The target is S-adenosylmethionine tRNA ribosyltransferase from Mycobacteriaceae.

Target sequence: MRQRLESSIQALAEHRGPKSSICPSDAARAIGGDNWRELMDDAREAARRLARSGDAEITQRGDVVDPDGEWTGPIRIRRARP

Starting binder sequence: SQEELERIIAEAESLAKRAFAHMSSSKEYYAEVERIVASLKKRFGLSEKQAKAVKYALWDIQADIEEAERQAQ

The predicted pose of the binder on its target:
Amino acid sequence: MRQRLESSIQALAEHRGPKSSICPSDAARAIGGDNWRELMDDAREAARRLARSGDAEITQRGDVVDPDGEWTGPIRIRRARP
Amino acid sequence: SQEELERIIAEAESLAKRAFAHMSSSKEYYAEVERIVASLKKRFGLSEKQAKAVKYALWDIQADIEEAERQAQ
């Protein structure tokens, strides 16, 4: 499940471009359809994995956060900058 | 039921959007999310999993609003 969510995040973030971002529910909906709410923990973890590898950035209020940090709460995800 | 949870989440989203319109700080947004989740959990007898689902939905709204505020600057 996490690999599918990672691929969905990466594709959605790439489609949106580096100046636009997505939220975890965008990826969860793409994979889970009507059951997307059950995938939200996995979607947030997939975002951490992508950010850890440098393939995406997680932001809070516009600031890039450490994918291994103890942050919680609202996030957005965008394609990594070149 | 899934339909009932979706209606509860829609109510939560509506409550959050109205409350956030009168706020301007992330601290206020965070506090209001927790208040709404706790209230609906008690009112509808939500499980921890269901309450978490409500909270995640509200966090996405907060993130959208904060992003819109940033882009308006």

All structures and binding effects here are computed rather than measured, so they may be mistaken.

Does mutating Glu6 to Asp, in the binder's first helix, cost us anything in binding to the target?

Result: No cost; predicted binding holds. The shorter acid still forms a salt bridge with the target's Arg37, which suggests that either length serves. The starting design remains the parent, the best design so far and the one on which the next mutation is made.

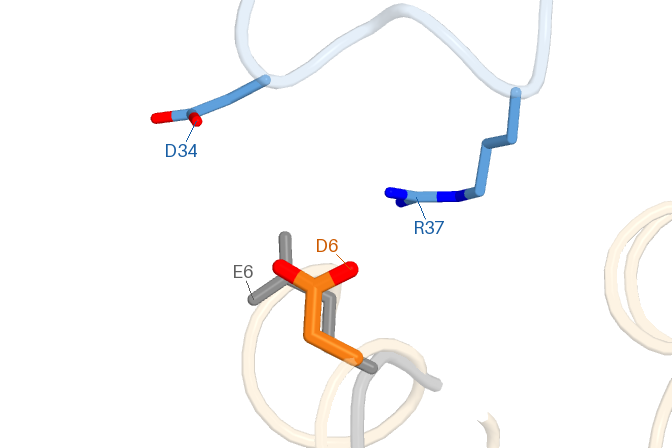
Glu6 to Asp, with the old side chain in gray, the new one in orange, and target residues Asp34 and Arg37 in blue. Throughout, dashed lines are the polar contacts of just the one model drawn; only those that persist from model to model count as bonds in the text.

True or false: Tyr56 to Ala, in the third helix, makes the design a weaker binder.

Result: True, it is predicted to become weaker. In the parent, the tyrosine lies against the target's Met40, Asp41 and Arg44 and hydrogen bonds to Asp41. With only a methyl group left there, the binder cannot be placed reliably on the target, so the ring probably acts as an anchor.

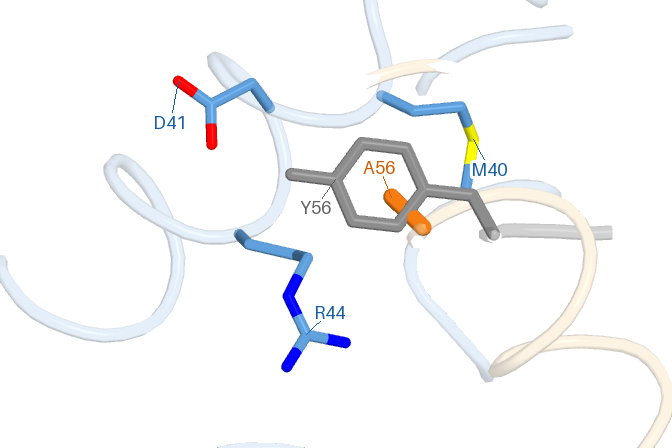
Tyr56 to Ala, beside target residues Met40, Asp41 and Arg44.

Is the Tyr56 to Asp variant a weaker or stronger partner for the target?

Result: Weaker, according to the prediction. Again no trustworthy bound arrangement emerges. Aspartate lacks the ring's broad surface and would bring a negative charge near the target's Asp41, either of which could hurt. Tyr56 stays.

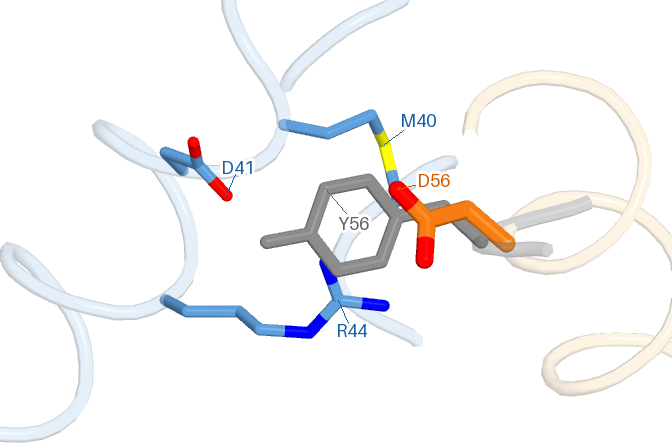
Tyr56 to Asp, with the target's Met40, Asp41 and Arg44.

Can you tell whether Gln62 to Val, in the binder's third helix, damages the interface?

Result: No damage; it is expected to benefit binding. Both side chains touch the target's Pro74, but nonpolar valine plausibly suits the proline ring better than an amide does. Elsewhere, binder Tyr30 gains a hydrogen bond to target Arg61 and leaves Gly73, while binder Ser26 loses touch with Arg61. This design becomes the parent.

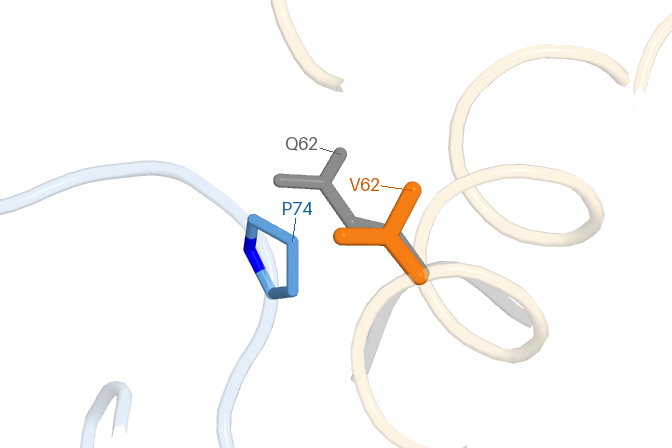
Gln62 to Val, next to the target's Pro74.

Is the Ala63 to Val variant, altered one position further along, predicted to bind more strongly?

Result: No, it is predicted to bind more weakly. Alanine touches the target's Arg76, and valine reaches Cys23 and Pro74 as well. However, binder Tyr56 no longer rests on target Asp41, nor binder Glu67 on Arg76. The branched side chain may shift the helix out of a close fit, despite new contacts elsewhere. Ala63 is kept.

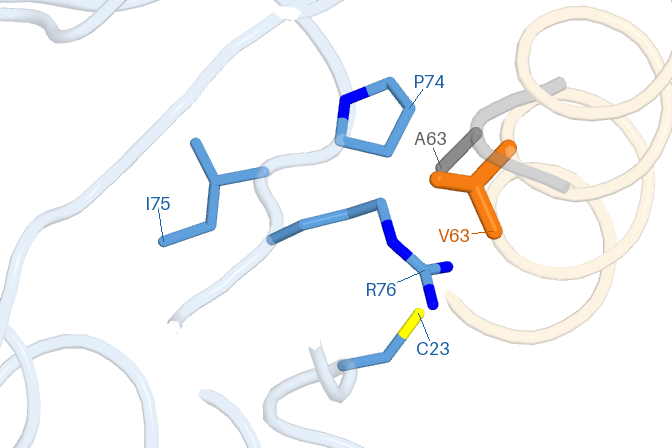
Ala63 to Val, among target residues Cys23, Pro74, Ile75 and Arg76.

How is the thermodynamic favourability of binding affected by Ile9 to Phe, in the binder's first helix?

Result: It goes up, as modelled. Both residues lie against the target's Arg37, but an aromatic face is a good partner for a flat, positively charged guanidinium group. Arg37 also gains a salt bridge with binder Glu13 and contact with binder Ala53, and binder Gln2 now hydrogen bonds to target Glu38. Binder Tyr56 gives up its hydrogen bond to target Asp41. Phe9 joins Val62 in the parent.

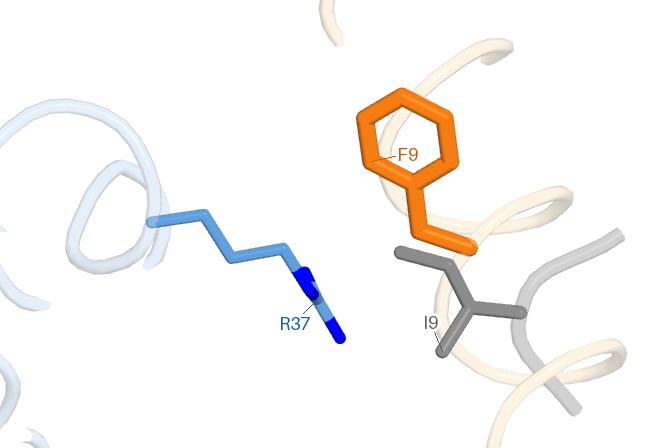
Ile9 to Phe, alongside the target's Arg37.

Does mutating the binder's Tyr56 to Gln cost us anything in binding?

Result: Yes, some predicted binding is lost. Glutamine still touches the target's Met40, Asp41 and Arg44, and even adds hydrogen bonds to the side chain and backbone of Asp41. Taken with the alanine and aspartate designs, this suggests that the aromatic surface matters more here than hydrogen bonding does.

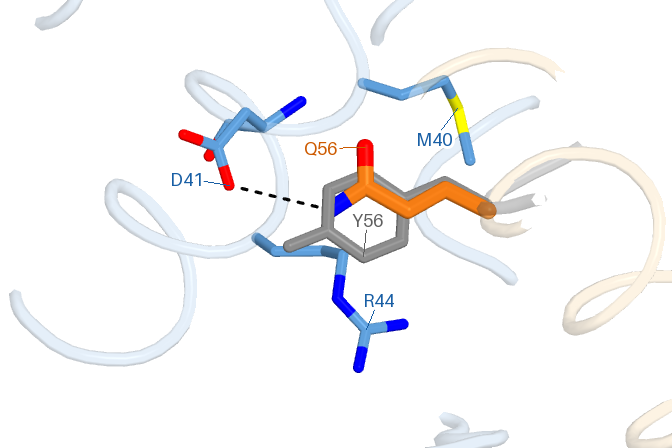
Tyr56 to Gln, facing target residues Met40, Asp41 and Arg44.

True or false: Asp60 to Glu, in the third helix, makes the design a weaker binder.

Result: True, it is predicted to become far weaker. Aspartate sits against the target's Cys23 and Ser25, hydrogen bonding to the serine's backbone and side chain. Glutamate keeps all this and also reaches target Trp36 and Met40, but binder Ala53 and Ala63 lose their contacts with target Arg37 and Arg76, respectively. The extra length may push the helix away. Asp60 stays.

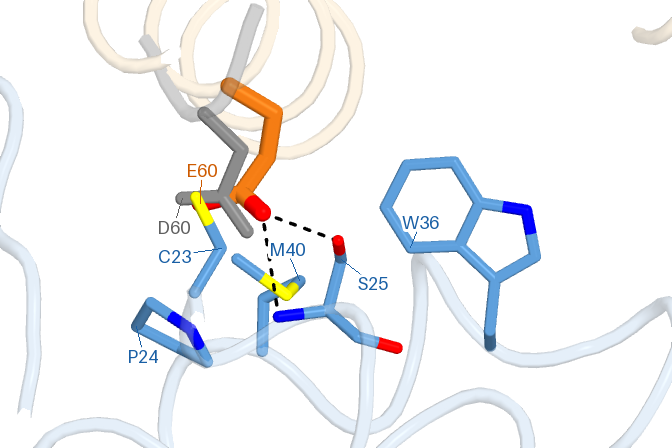
Asp60 to Glu, with target residues Cys23, Ser25, Trp36 and Met40.

Is the Arg70 to Ser variant, changed near the end of the third helix, a weaker or stronger partner?

Result: Much weaker, the prediction suggests. The long arginine side chain rests on the target's loop at Arg61 and Gly62, whereas serine makes no lasting contact. It is probably too short to secure this end of the helix.

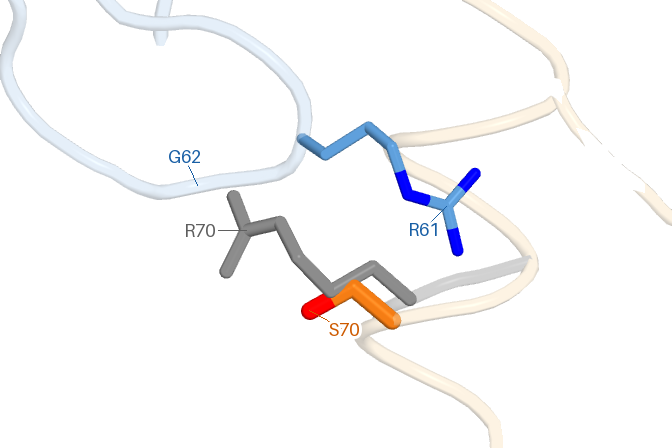
Arg70 to Ser, with the target's Arg61 and Gly62.

Would you be able to tell whether Glu6 to Tyr in the binder damages the interface?

Result: No damage; binding is expected to hold. The salt bridge to target Arg37 disappears, while tyrosine settles against target Asp34 and Asn35 and hydrogen bonds to Asn35 and Glu38. The exchange seems roughly even, and the parent keeps Glu6.

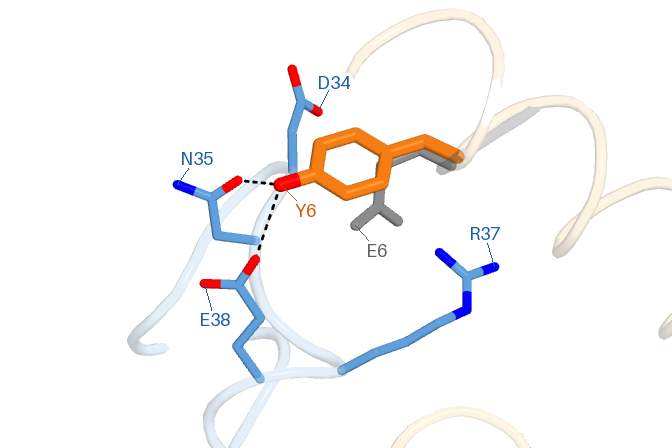
Glu6 to Tyr, near target residues Asp34, Asn35, Arg37 and Glu38.

Is the design with Ala53 to Trp, in the third helix, predicted to bind more strongly?

Result: No, its computed binding is weaker. Tryptophan keeps alanine's contact with the target's Arg37 and adds Glu38, but binder Ala57, a turn away, comes off target Trp36 and Arg37. The bulky ring may act as a wedge where the helices need to lie close.

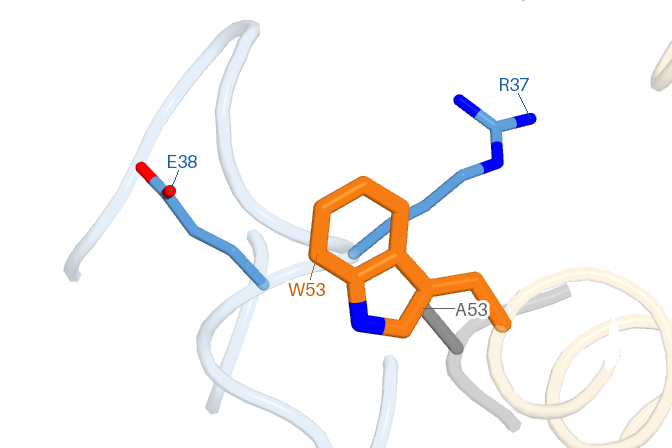
Ala53 to Trp, beside the target's Arg37 and Glu38.

How is the favourability of binding affected by Tyr30 to Glu, in the binder's second helix?

Result: It is essentially unaffected in the prediction. A salt bridge replaces the hydrogen bond to the target's Arg61, and contact with target Pro74 persists. Binder Ser26 and Glu66 also engage Arg61. These polar gains may only repay the cost of shedding water, and the parent is unchanged.

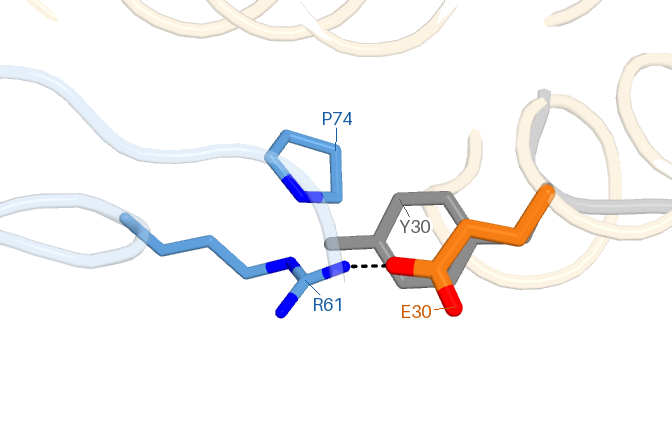
Tyr30 to Glu, with target residues Arg61 and Pro74.

Does mutating the same Tyr30 to Met cost us anything in binding?

Result: No, the design gains predicted binding. Methionine stays against the target's Pro74 and drops the hydrogen bond to Arg61, while binder Trp59 loses contact with target Thr72. The contacts alone do not explain the gain, though a flexible nonpolar chain may fit the proline better than tyrosine or glutamate. Met30 is carried into the parent.

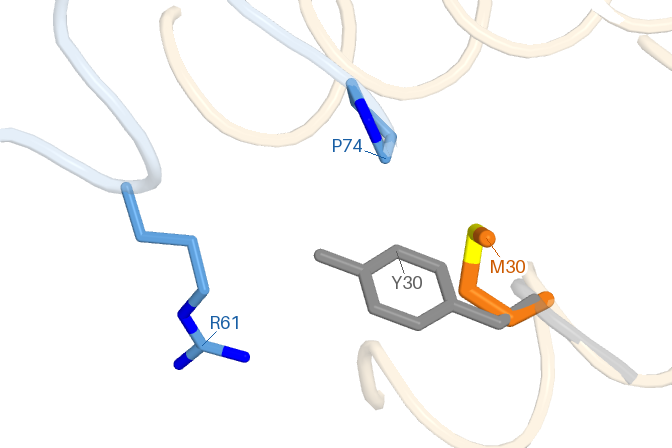
Tyr30 to Met, with the target's Arg61 and Pro74.

True or false: Asp60 to Glu weakens binding when made on the parent carrying Met30.

Result: True, modelled binding weakens. Glutamate again preserves the hydrogen bonds to target Ser25 and extends to Trp36 and Met40. This time binder Ala53 parts from target Arg37, and binder Arg70 from target Arg61. A loss in both backgrounds suggests a site sized for the shorter acid.

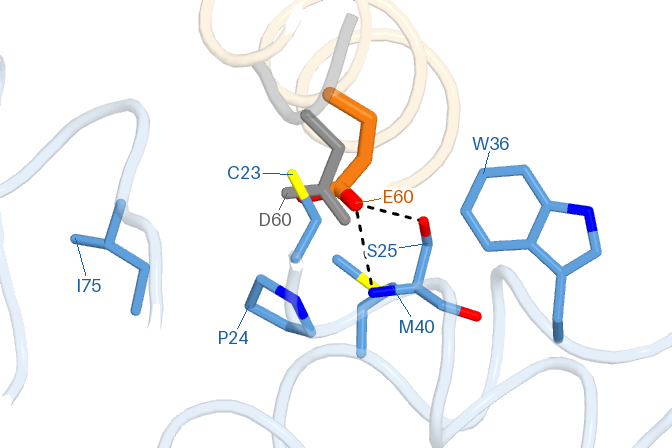
Asp60 to Glu, among target residues Cys23, Ser25, Trp36, Met40 and Ile75.

Is the Phe9 to Ile variant, which restores the starting residue, a weaker or stronger partner?

Result: Far weaker, as computed. Isoleucine still touches the target's Arg37, but that arginine loses binder Glu13 and Ala53, and binder Gln2 loses its hydrogen bond to target Glu38. These are the contacts that arrived with phenylalanine, so the ring seems to organize its surroundings. Phe9 is retained.

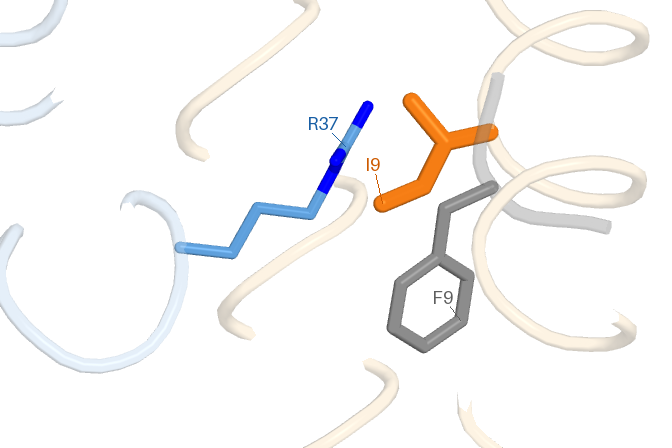
Phe9 to Ile, next to target residue Arg37.

Can you tell whether Ala68 to Lys, in the binder's third helix, damages the interface?

Result: No damage; predicted binding holds. Neither residue is in sustained contact with the target, which is probably why the added length and charge make little difference. The mutation is not carried forward.

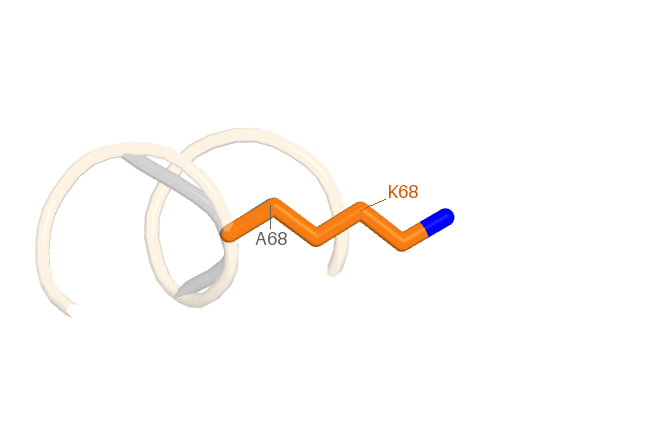
Ala68 to Lys, with no target residue near enough to be drawn.

Is the design with Trp59 to Phe, in the third helix, predicted to bind more strongly?

Result: No, its predicted binding is comparable. The smaller ring still covers the target's Gly73 and Pro74 but no longer reaches Arg44, so the arginine contact appears dispensable. The parent keeps Trp59.

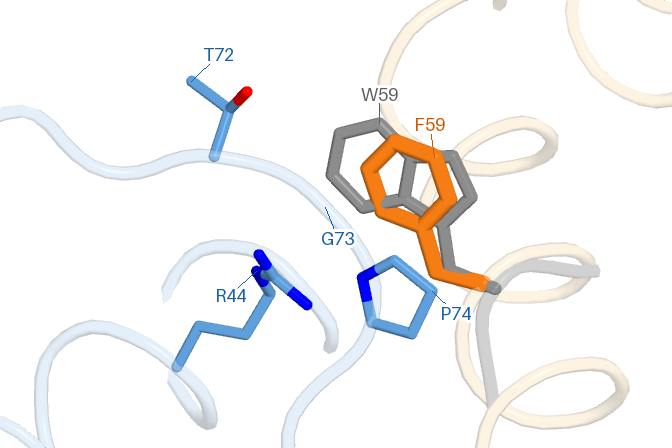
Trp59 to Phe, with target residues Arg44, Thr72, Gly73 and Pro74.

How is the thermodynamic favourability of binding affected by Glu13 to Phe, in the binder's first helix?

Result: It is predicted to go down. Phenylalanine exchanges the salt bridge with the target's Arg37 for contact with Trp36, and binder Ala53 and Ala57 lose contact with those two residues, respectively. Pairing with the arginine's charge seems worth more here than another ring, and Glu13 stays.

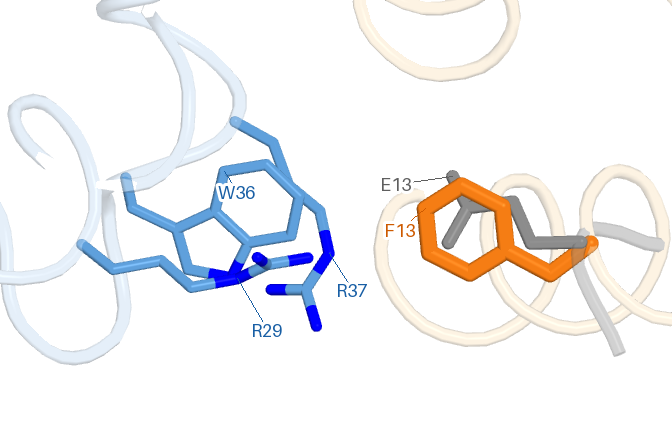
Glu13 to Phe, near the target's Arg29, Trp36 and Arg37.

Does mutating the binder's Trp59 to Thr cost us anything in binding?

Result: Yes, a great deal of predicted binding is lost. Like phenylalanine, threonine touches the target's Gly73 and Pro74 and misses Arg44, so its partners alone do not explain the difference. A small polar side chain probably covers this loop much less well than a flat ring. Binder Arg70 also slips off target Gly62.

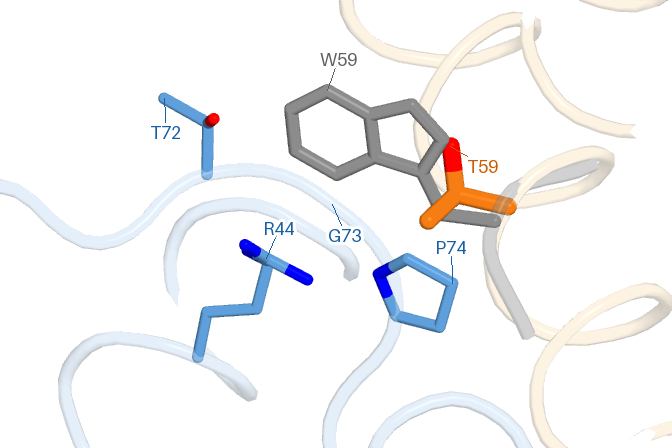
Trp59 to Thr, with the target's Arg44, Thr72, Gly73 and Pro74.

The best design overall combines Ile9 to Phe, Tyr30 to Met and Gln62 to Val. It is predicted to bind far better than the starting design, and its interface is modelled with confidence.

Final binder sequence: SQEELERIFAEAESLAKRAFAHMSSSKEYMAEVERIVASLKKRFGLSEKQAKAVKYALWDIVADIEEAERQAQ

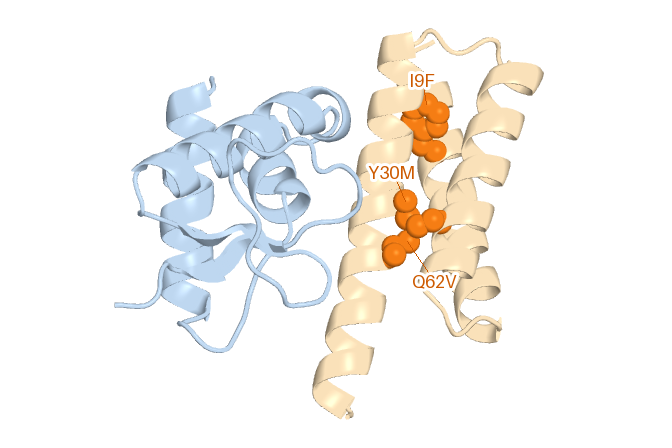
The whole final complex, with the target in pale blue, the binder in pale orange and the side chains that differ from the start as orange spheres.

For this target, the predictions favour an interface built on the binder's third helix: tyrosine at 56 against target Met40, Asp41 and Arg44, an aromatic ring at 59 over target Gly73 and Pro74, the short acid aspartate at 60 for target Ser25, and a long arginine at 70 reaching target Arg61 and Gly62. Around the target's Arg37, they favour an aromatic residue at binder position 9 and an acid at 13. Around the target's Pro74, they favour the binder's nonpolar Met30 and Val62. Binder positions 6 and 68 tolerate the substitutions tried.

The predictions argue against removing the rings at binder positions 9, 56 and 59, shortening Arg70, lengthening Asp60, or enlarging Ala53 and Ala63. A side chain that gains contacts of its own can still lower predicted binding, so check what its neighbours lose.